# Pairing a minibinder with an exposed strand of an AsnC family protein

An exposed β-strand poses a double problem: a partner must satisfy its backbone hydrogen bonds while accommodating the side chains around them. At this site on an AsnC family protein from Paenibacillus sp. 1_12, the strand ran from polar to hydrophobic residues beside an acidic helix. All structures and binding effects described here were computed, not measured.

Target sequence: MEEKGFIEEYRTVVSPQKMGMQSTAYVLFRTRNCHAFLDFCRSSPEVVECYRISGEHNYLLKILTSSTHGLEKFENKCDQYGTYTTLIVMSSPIEHKNLIQEINRLA

Starting 80-residue binder: GGDPFIVRISNKGLKVKNPKERKKALKEQIKQYIEMVKSLIKQLEEDIKEGKSPDRLIYSVDVIEMLLRKIKKDIKMLKQ

Structure prediction before any mutation:
């Protein structure tokens, strides 16, 4: 194994649709109880990414659910932790860029 | 109006403690949700003409249905 190779790790990119995940949303969240909210997020399979951000909201979540009803259920669970704004992904015109292709274009 | 391509849902209006200010915030939120529904219906018509996949069309309808449920919930809260 090369200790300084070009490949740091292998990750599987999983299609949300093939896993039955049909709804993608981003949630801007404001909470005064960060520890409780983060514990909730860690225990929530819908939360696939969580970022601390600046501004009016303290967190940005990426949410995957099987349906818009599932998204509503997740939002109802969030009500106890604060206020939020959910941005629903309608389409993904640019999903994942091929890094090798992008590096070649920058030459 | 707002940006017609942003579907935005919030619990902020429901959290307003002053009853008169809460009703004002809910009416504004209902208005915003209605504009989003109008925009999504227009986009759905264009997507049909462009031959977008049935799964994409169904997803758009599902989002419209969810917004209609949010509108109904907000209207019910105006009674309180």
């Amino acid at each position: 194994m090369e200790e300084k190779g070009f490949i740091e790790e292998y990750r599987t990119v999983v299609s949300p649709q093939k896993m039955g995940m049909q709804s993608t949303a981003y949630v801007l969240f404001r909470t005064r109880n960060c520890h409780a909210f983060l514990d909730f997020c860690r225990s929530s399979p819908e939360v696939v990414e969580c970022y601390r951000i600046s501004g009016e909201h303290n967190y940005l979540l990426k949410i995957l659910t099987s349906s818009t009803h599932g998204l509503e259920k997740f939002e109802n669970k969030c009500d106890q932790y604060g206020t939020y704004t959910t941005l629903i992904v309608m389409s993904s015109p640019i999903e994942h860029k091929n890094l090798i292709q992008e590096i070649n274009r920058l030459a | 109006g707002g940006d017609p391509f942003i579907v935005r849902i919030s619990n902020k209006g429901l959290k307003v403690k002053n009853p008169k200010e809460r009703k004002k915030a809910l009416k504004e939120q209902i208005k915003q949700y209605i504009e989003m529904v109008k925009s999504l219906i227009k986009q759905l018509e264009e997507d049909i003409k462009e031959g977008k996949s049935p799964d994409r069309l169904i997803y758009s309808v599902d989002v419209i249905e969810m917004l209609l449920r949010k509108i109904k919930k907000d209207i019910k809260m105006l009674k309180q």

Binder residues 7 to 11 lay along target Y84 to I88, while the binder's third helix met the target's helix and M90. A script made each variant from the best binder so far, called the working design.

## 1. N11F and M66I

Binder N11 hydrogen-bonded to target D79 and the backbone of G82 and Y84, while binder M66 rested against target T68, L71, E72 and I88. Predicted affinity fell far below that of the starting design. No reliable complex emerged. Phenylalanine cannot make asparagine's side-chain hydrogen bonds, but either substitution could have been responsible.

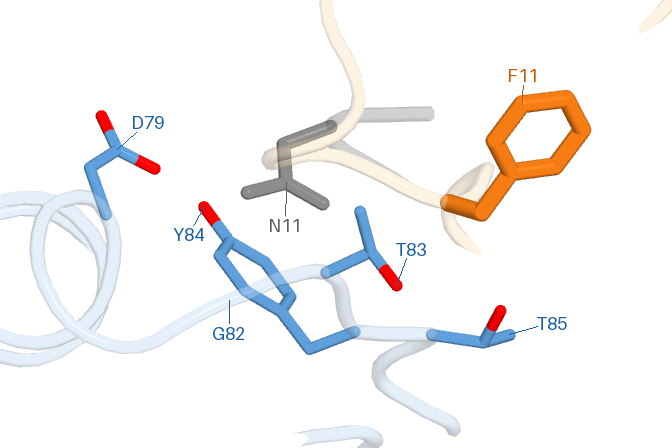
N11F overlaid on the earlier pose near target D79 and G82 to T85, with the old side chain gray, the new one orange and target residues blue. In every panel, a dashed line is a polar contact in that particular model; the text goes by what most predictions agree on, which may be fewer bonds.

## 2. N11F and V63Q

The same replacement of the hydrogen-bonding N11 accompanied a change at binder V63, which touched target I88 and M90. In predicted affinity, this variant came out far behind. Its placement was also uncertain. The shared N11F became a suspect, although putting a polar amide against hydrophobic residues may have been costly too.

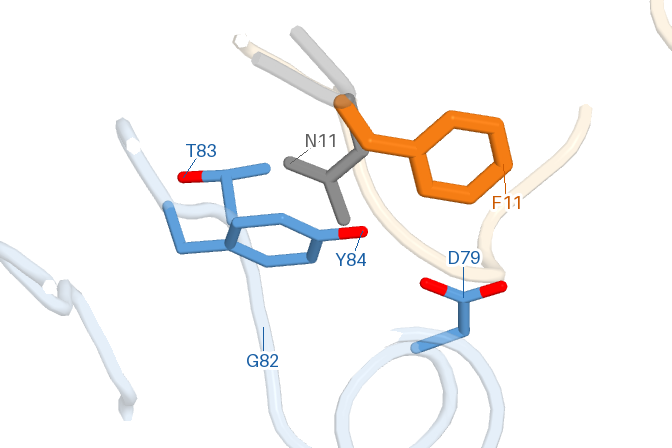
N11F beside target D79, G82, T83 and Y84.

## 3. Y59F

Binder Y59 lay against target S23 and M90 and hydrogen-bonded to the V89 backbone. The substitution was expected to leave binding about unchanged. Phenylalanine kept the packing without the hydrogen bond, suggesting that the hydroxyl contributed little. Tyrosine was retained.

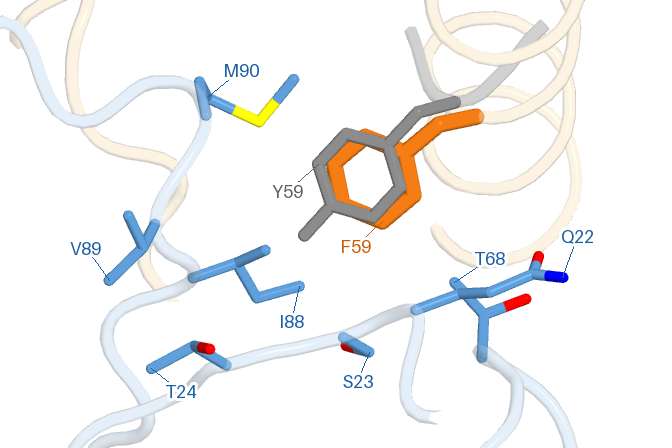
Y59F near target S23, V89 and M90.

## 4. I9N

Binder I9 paired through its backbone with target T86. The variant showed a loss in predicted affinity. Asparagine preserved the pairing and added a hydrogen bond to target E75, and binder F5 paired with target M90, but binder M66 lost target L71. The new bonds may not have repaid the cost of shielding an amide from water.

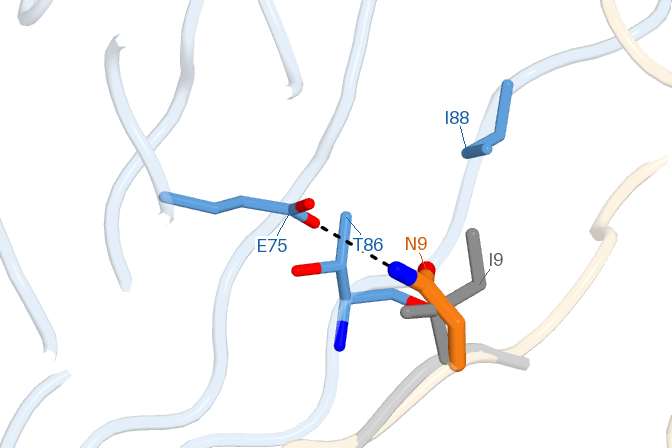
I9N near target E75, T86 and I88.

## 5. D3E and P4A

Neither binder D3 nor P4, in the N-terminal loop, had a steady target contact. The pair came out ahead in predicted affinity and became the working design.

The new residues only grazed target S91 and, for A4, S92. However, binder F5 gained backbone hydrogen bonds to target M90 and S91, and binder S10 met target T85. Binder Y59 lost its bond to target V89, and binder V63 its contact with target I88. Removing proline may have freed the backbone to extend the pairing, though neither substitution was tested alone.

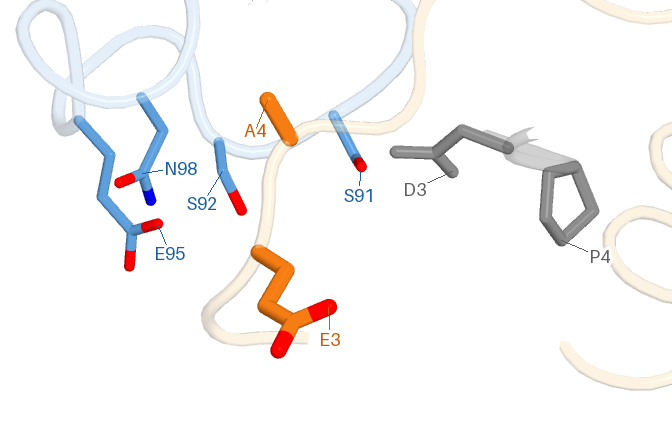
D3E and P4A near target S91 and S92, with the old binder overlaid on the new pose.

## 6. L40A

Binder L40, in the second helix, leaned on target M90. Shortening it was predicted to strengthen binding, and L40A was carried forward with D3E and P4A.

Alanine had no steady target contact, and binder Y59 also left M90. Elsewhere, binder I6 reached target V89, binder Q43 hydrogen-bonded to target S91, and binder K70 settled against target E72. The smaller side chain plausibly let the surrounding interface seat better.

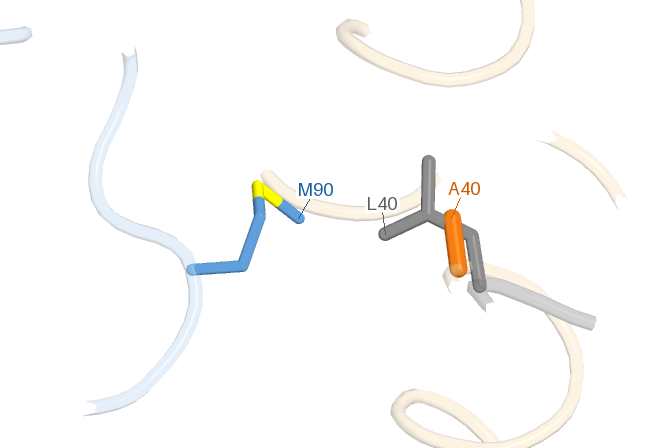
L40A beside target M90.

## 7. G2N and L14E

Binder G2 brushed target P93, while binder L14 had no persistent partner. The model showed parity in affinity with the working design, which was kept. N2 remained marginal and E14 found no steady contact, consistent with both positions being peripheral.

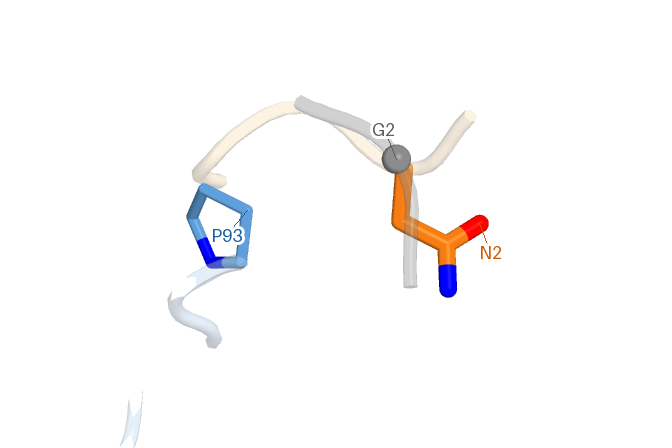
G2N beside target P93.

## 8. A4Q and S10D

Binder A4 skimmed target S91 to P93, and binder S10 touched target T85 and hydrogen-bonded to the Y84 backbone. Predicted affinity came out behind the working design. Q4 lay against P93, but D10 lost the Y84 bond, and binder K15 lost a salt bridge to target D79. Aspartate's inability to replace a hydroxyl donor offered one explanation, although A4Q may have contributed.

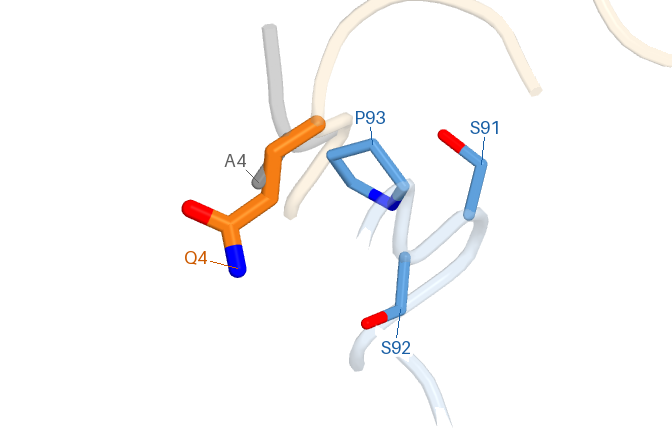
A4Q near target S91, S92 and P93.

## 9. F5T

Binder F5 paired with the backbone of target M90 and S91 and rested against M90. Threonine was expected to weaken binding. It kept those contacts, but binder I6 lost target V89, and binder K70 no longer lay against target E72. The phenyl ring may have supported the neighboring strand, though the local contacts did not explain the loss.

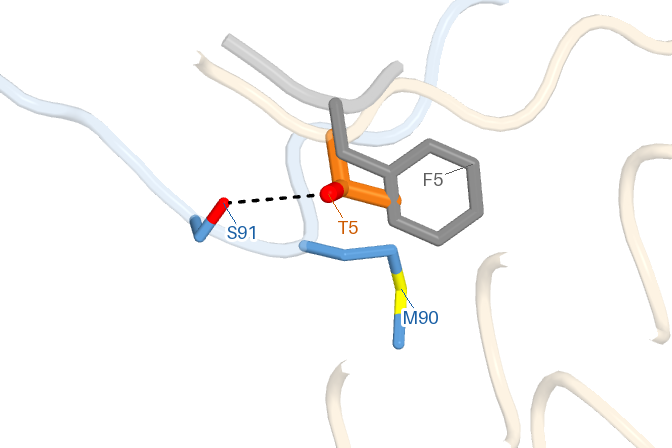
F5T beside target M90 and S91.

## 10. F5I and V7I

Alongside F5 at target M90 and S91, this variant altered binder V7, which paired with target I88 and nestled against I88 and M90. Modelled affinity dropped. Backbone pairing survived, but I7 lost the I88 packing and binder I6 lost target V89. Hydrophobicity alone was apparently insufficient at one or both positions.

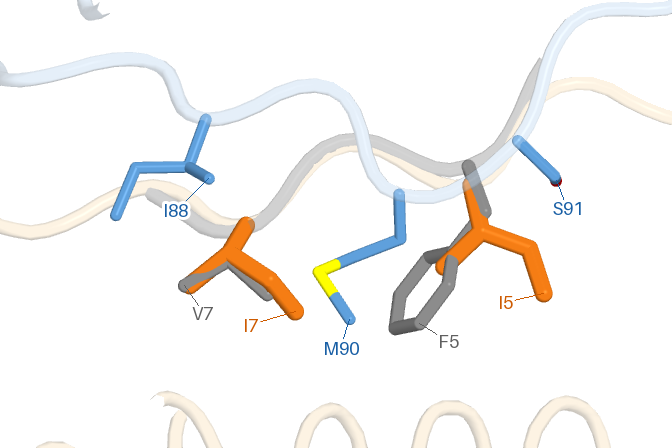
F5I and V7I near target I88, M90 and S91.

## 11. V7E and K70M

Binder V7 sat against target I88 and M90, while binder K70 touched target E72 and formed a salt bridge with E75. The variant came out far behind in predicted affinity and yielded no dependable binding geometry. Placing a carboxylate in a hydrophobic patch and removing a complementary charge were both plausible causes.

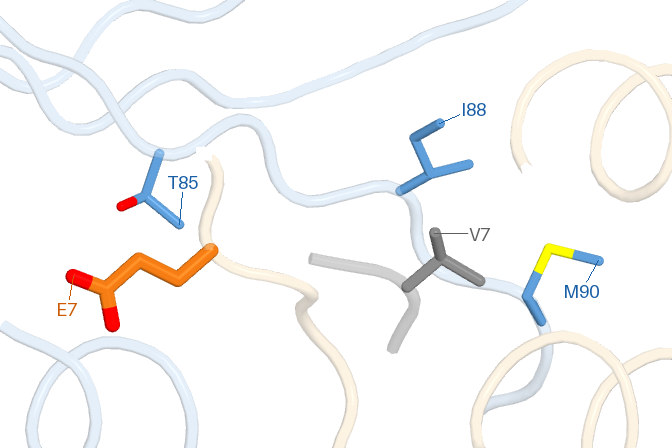
V7E overlaid on the earlier pose near target T85, I88 and M90.

## 12. F5H and V7Y

Binder F5 and V7 both contacted target M90, with V7 also against I88. These substitutions were predicted to weaken binding greatly. H5 hydrogen-bonded to target S91 but gave up backbone pairing there and packing against M90, while Y7 lost the I88 packing. A more polar ring at 5 or excess bulk at 7 may have disturbed the fit.

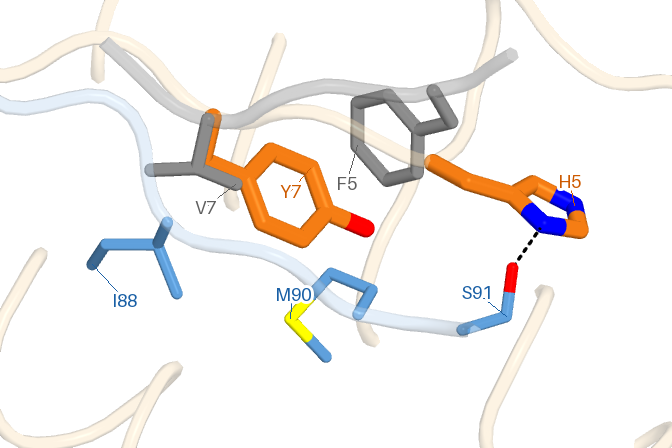
F5H and V7Y near target I88, M90 and S91.

## 13. V7I and I9Q

Binder V7 touched target I88 and M90, and binder I9 paired with target T86. The variant showed a large loss in predicted affinity. I7 again lost the I88 packing, and Q9 hydrogen-bonded to target E75, while binder F5 lost backbone pairing with target S91. As with I9N, an amide may have suited this position poorly, though V7I confounded the comparison.

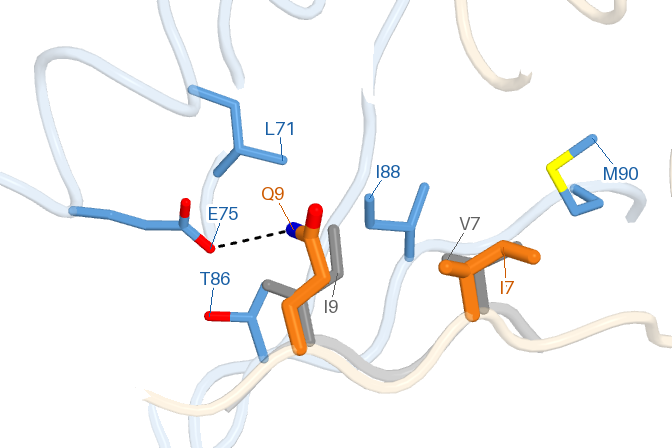
V7I and I9Q near target E75, T86, I88 and M90.

## 14. R8F

Binder R8 lay against target L87. With phenylalanine there, computed affinity came out behind. The ring made only glancing contact with target T85 to L87, and binder Q43 lost its bond to target S91. Arginine's flexible chain probably followed this surface better than a rigid ring.

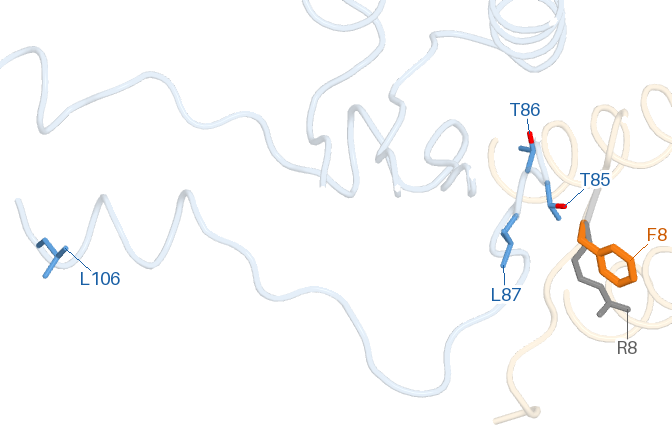
R8F near target T85, T86 and L87.

## 15. V7T and R56K

Binder V7 contacted target I88 and M90, and binder R56 hydrogen-bonded to the M90 backbone. The pair was expected to weaken binding sharply. K56 kept that bond, whereas T7 lost the I88 packing. This suggested that even a similarly shaped polar residue fitted poorly at 7, without excluding a cost from R56K.

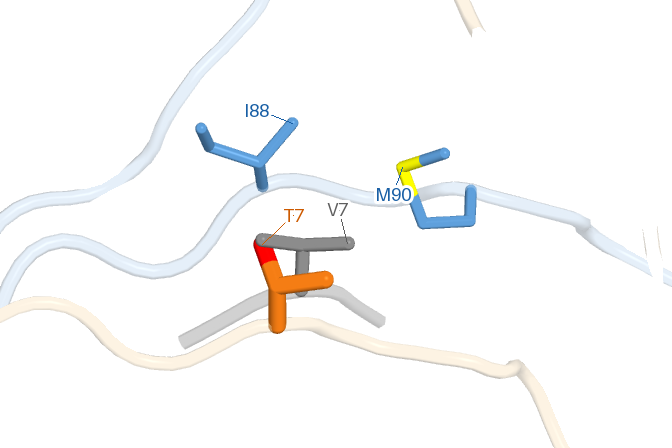
V7T beside target I88 and M90.

## 16. Y59F

In the current working design, binder Y59 touched target S23 and I88. The variant showed predicted parity in affinity, and tyrosine stayed. Phenylalanine kept I88 but lost S23, so the hydroxyl again appeared dispensable.

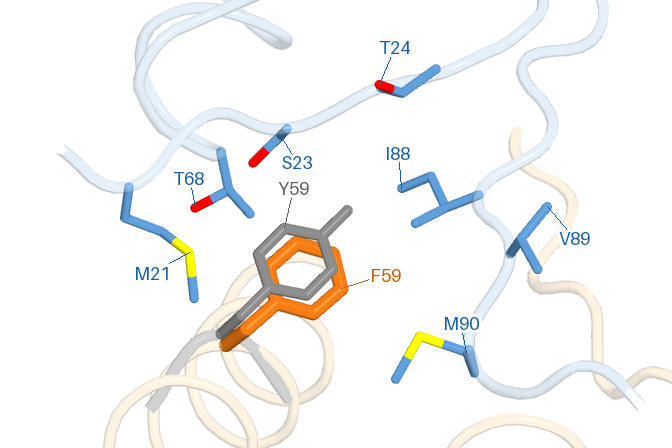
Y59F near target S23, I88 and M90.

## 17. F5V and R8L

Binder F5 met target M90 and S91, and binder R8 met target L87. Predicted affinity came out far behind the working design. V5 kept its contacts and L8 added target T85, but binder I6, M66 and K70 lost packing against target V89, L71 and E72, respectively. The fit may have loosened broadly, for reasons the local contacts left unclear.

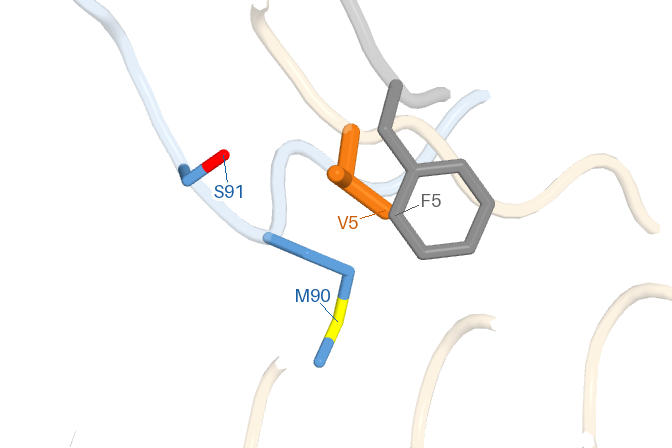
F5V beside target M90 and S91.

## What the target favored

The best design was variant 6, carrying D3E, P4A and L40A. It had a confidently modelled interface and far better predicted binding than the start.

Final sequence: GGEAFIVRISNKGLKVKNPKERKKALKEQIKQYIEMVKSAIKQLEEDIKEGKSPDRLIYSVDVIEMLLRKIKKDIKMLKQ

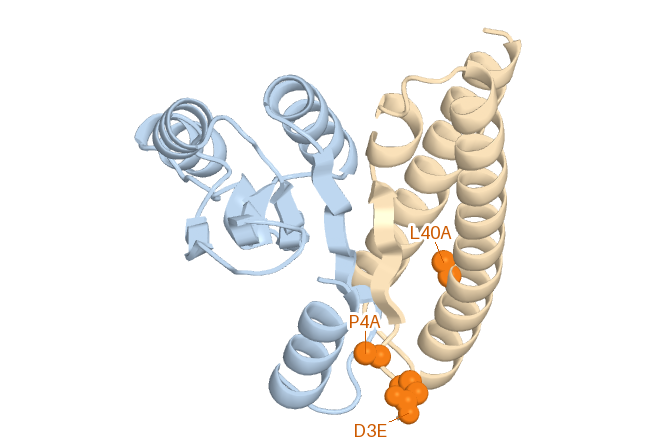
The final complex, with the target pale blue, the binder pale orange and side chains differing from the start as orange spheres.

The predictions favored backbone pairing from binder positions 5 to 11 along target S91 to Y84, preceded by a proline-free loop. They favored phenylalanine at binder 5, flexible arginine at 8 and hydrophobic isoleucine at 9. Compact valine at 7 appeared to suit target I88 and M90, although it was never changed alone. Near that patch, the binder did better with small alanine at 40 and accepted either tyrosine or phenylalanine at 59.

The favored design also kept hydrogen-bond donors at binder S10 and N11 for the target's Y84 region, hydrophobic V63 and M66 in the third helix, and basic K12, K15, R69 and K70 opposite target E56, D79, E72 and E75, respectively. These roles rested on contacts or combined substitutions. The predictions discouraged bulk or polarity at binder 7, amides at 9, a ring at 8 and loss of the donors at 10 and 11.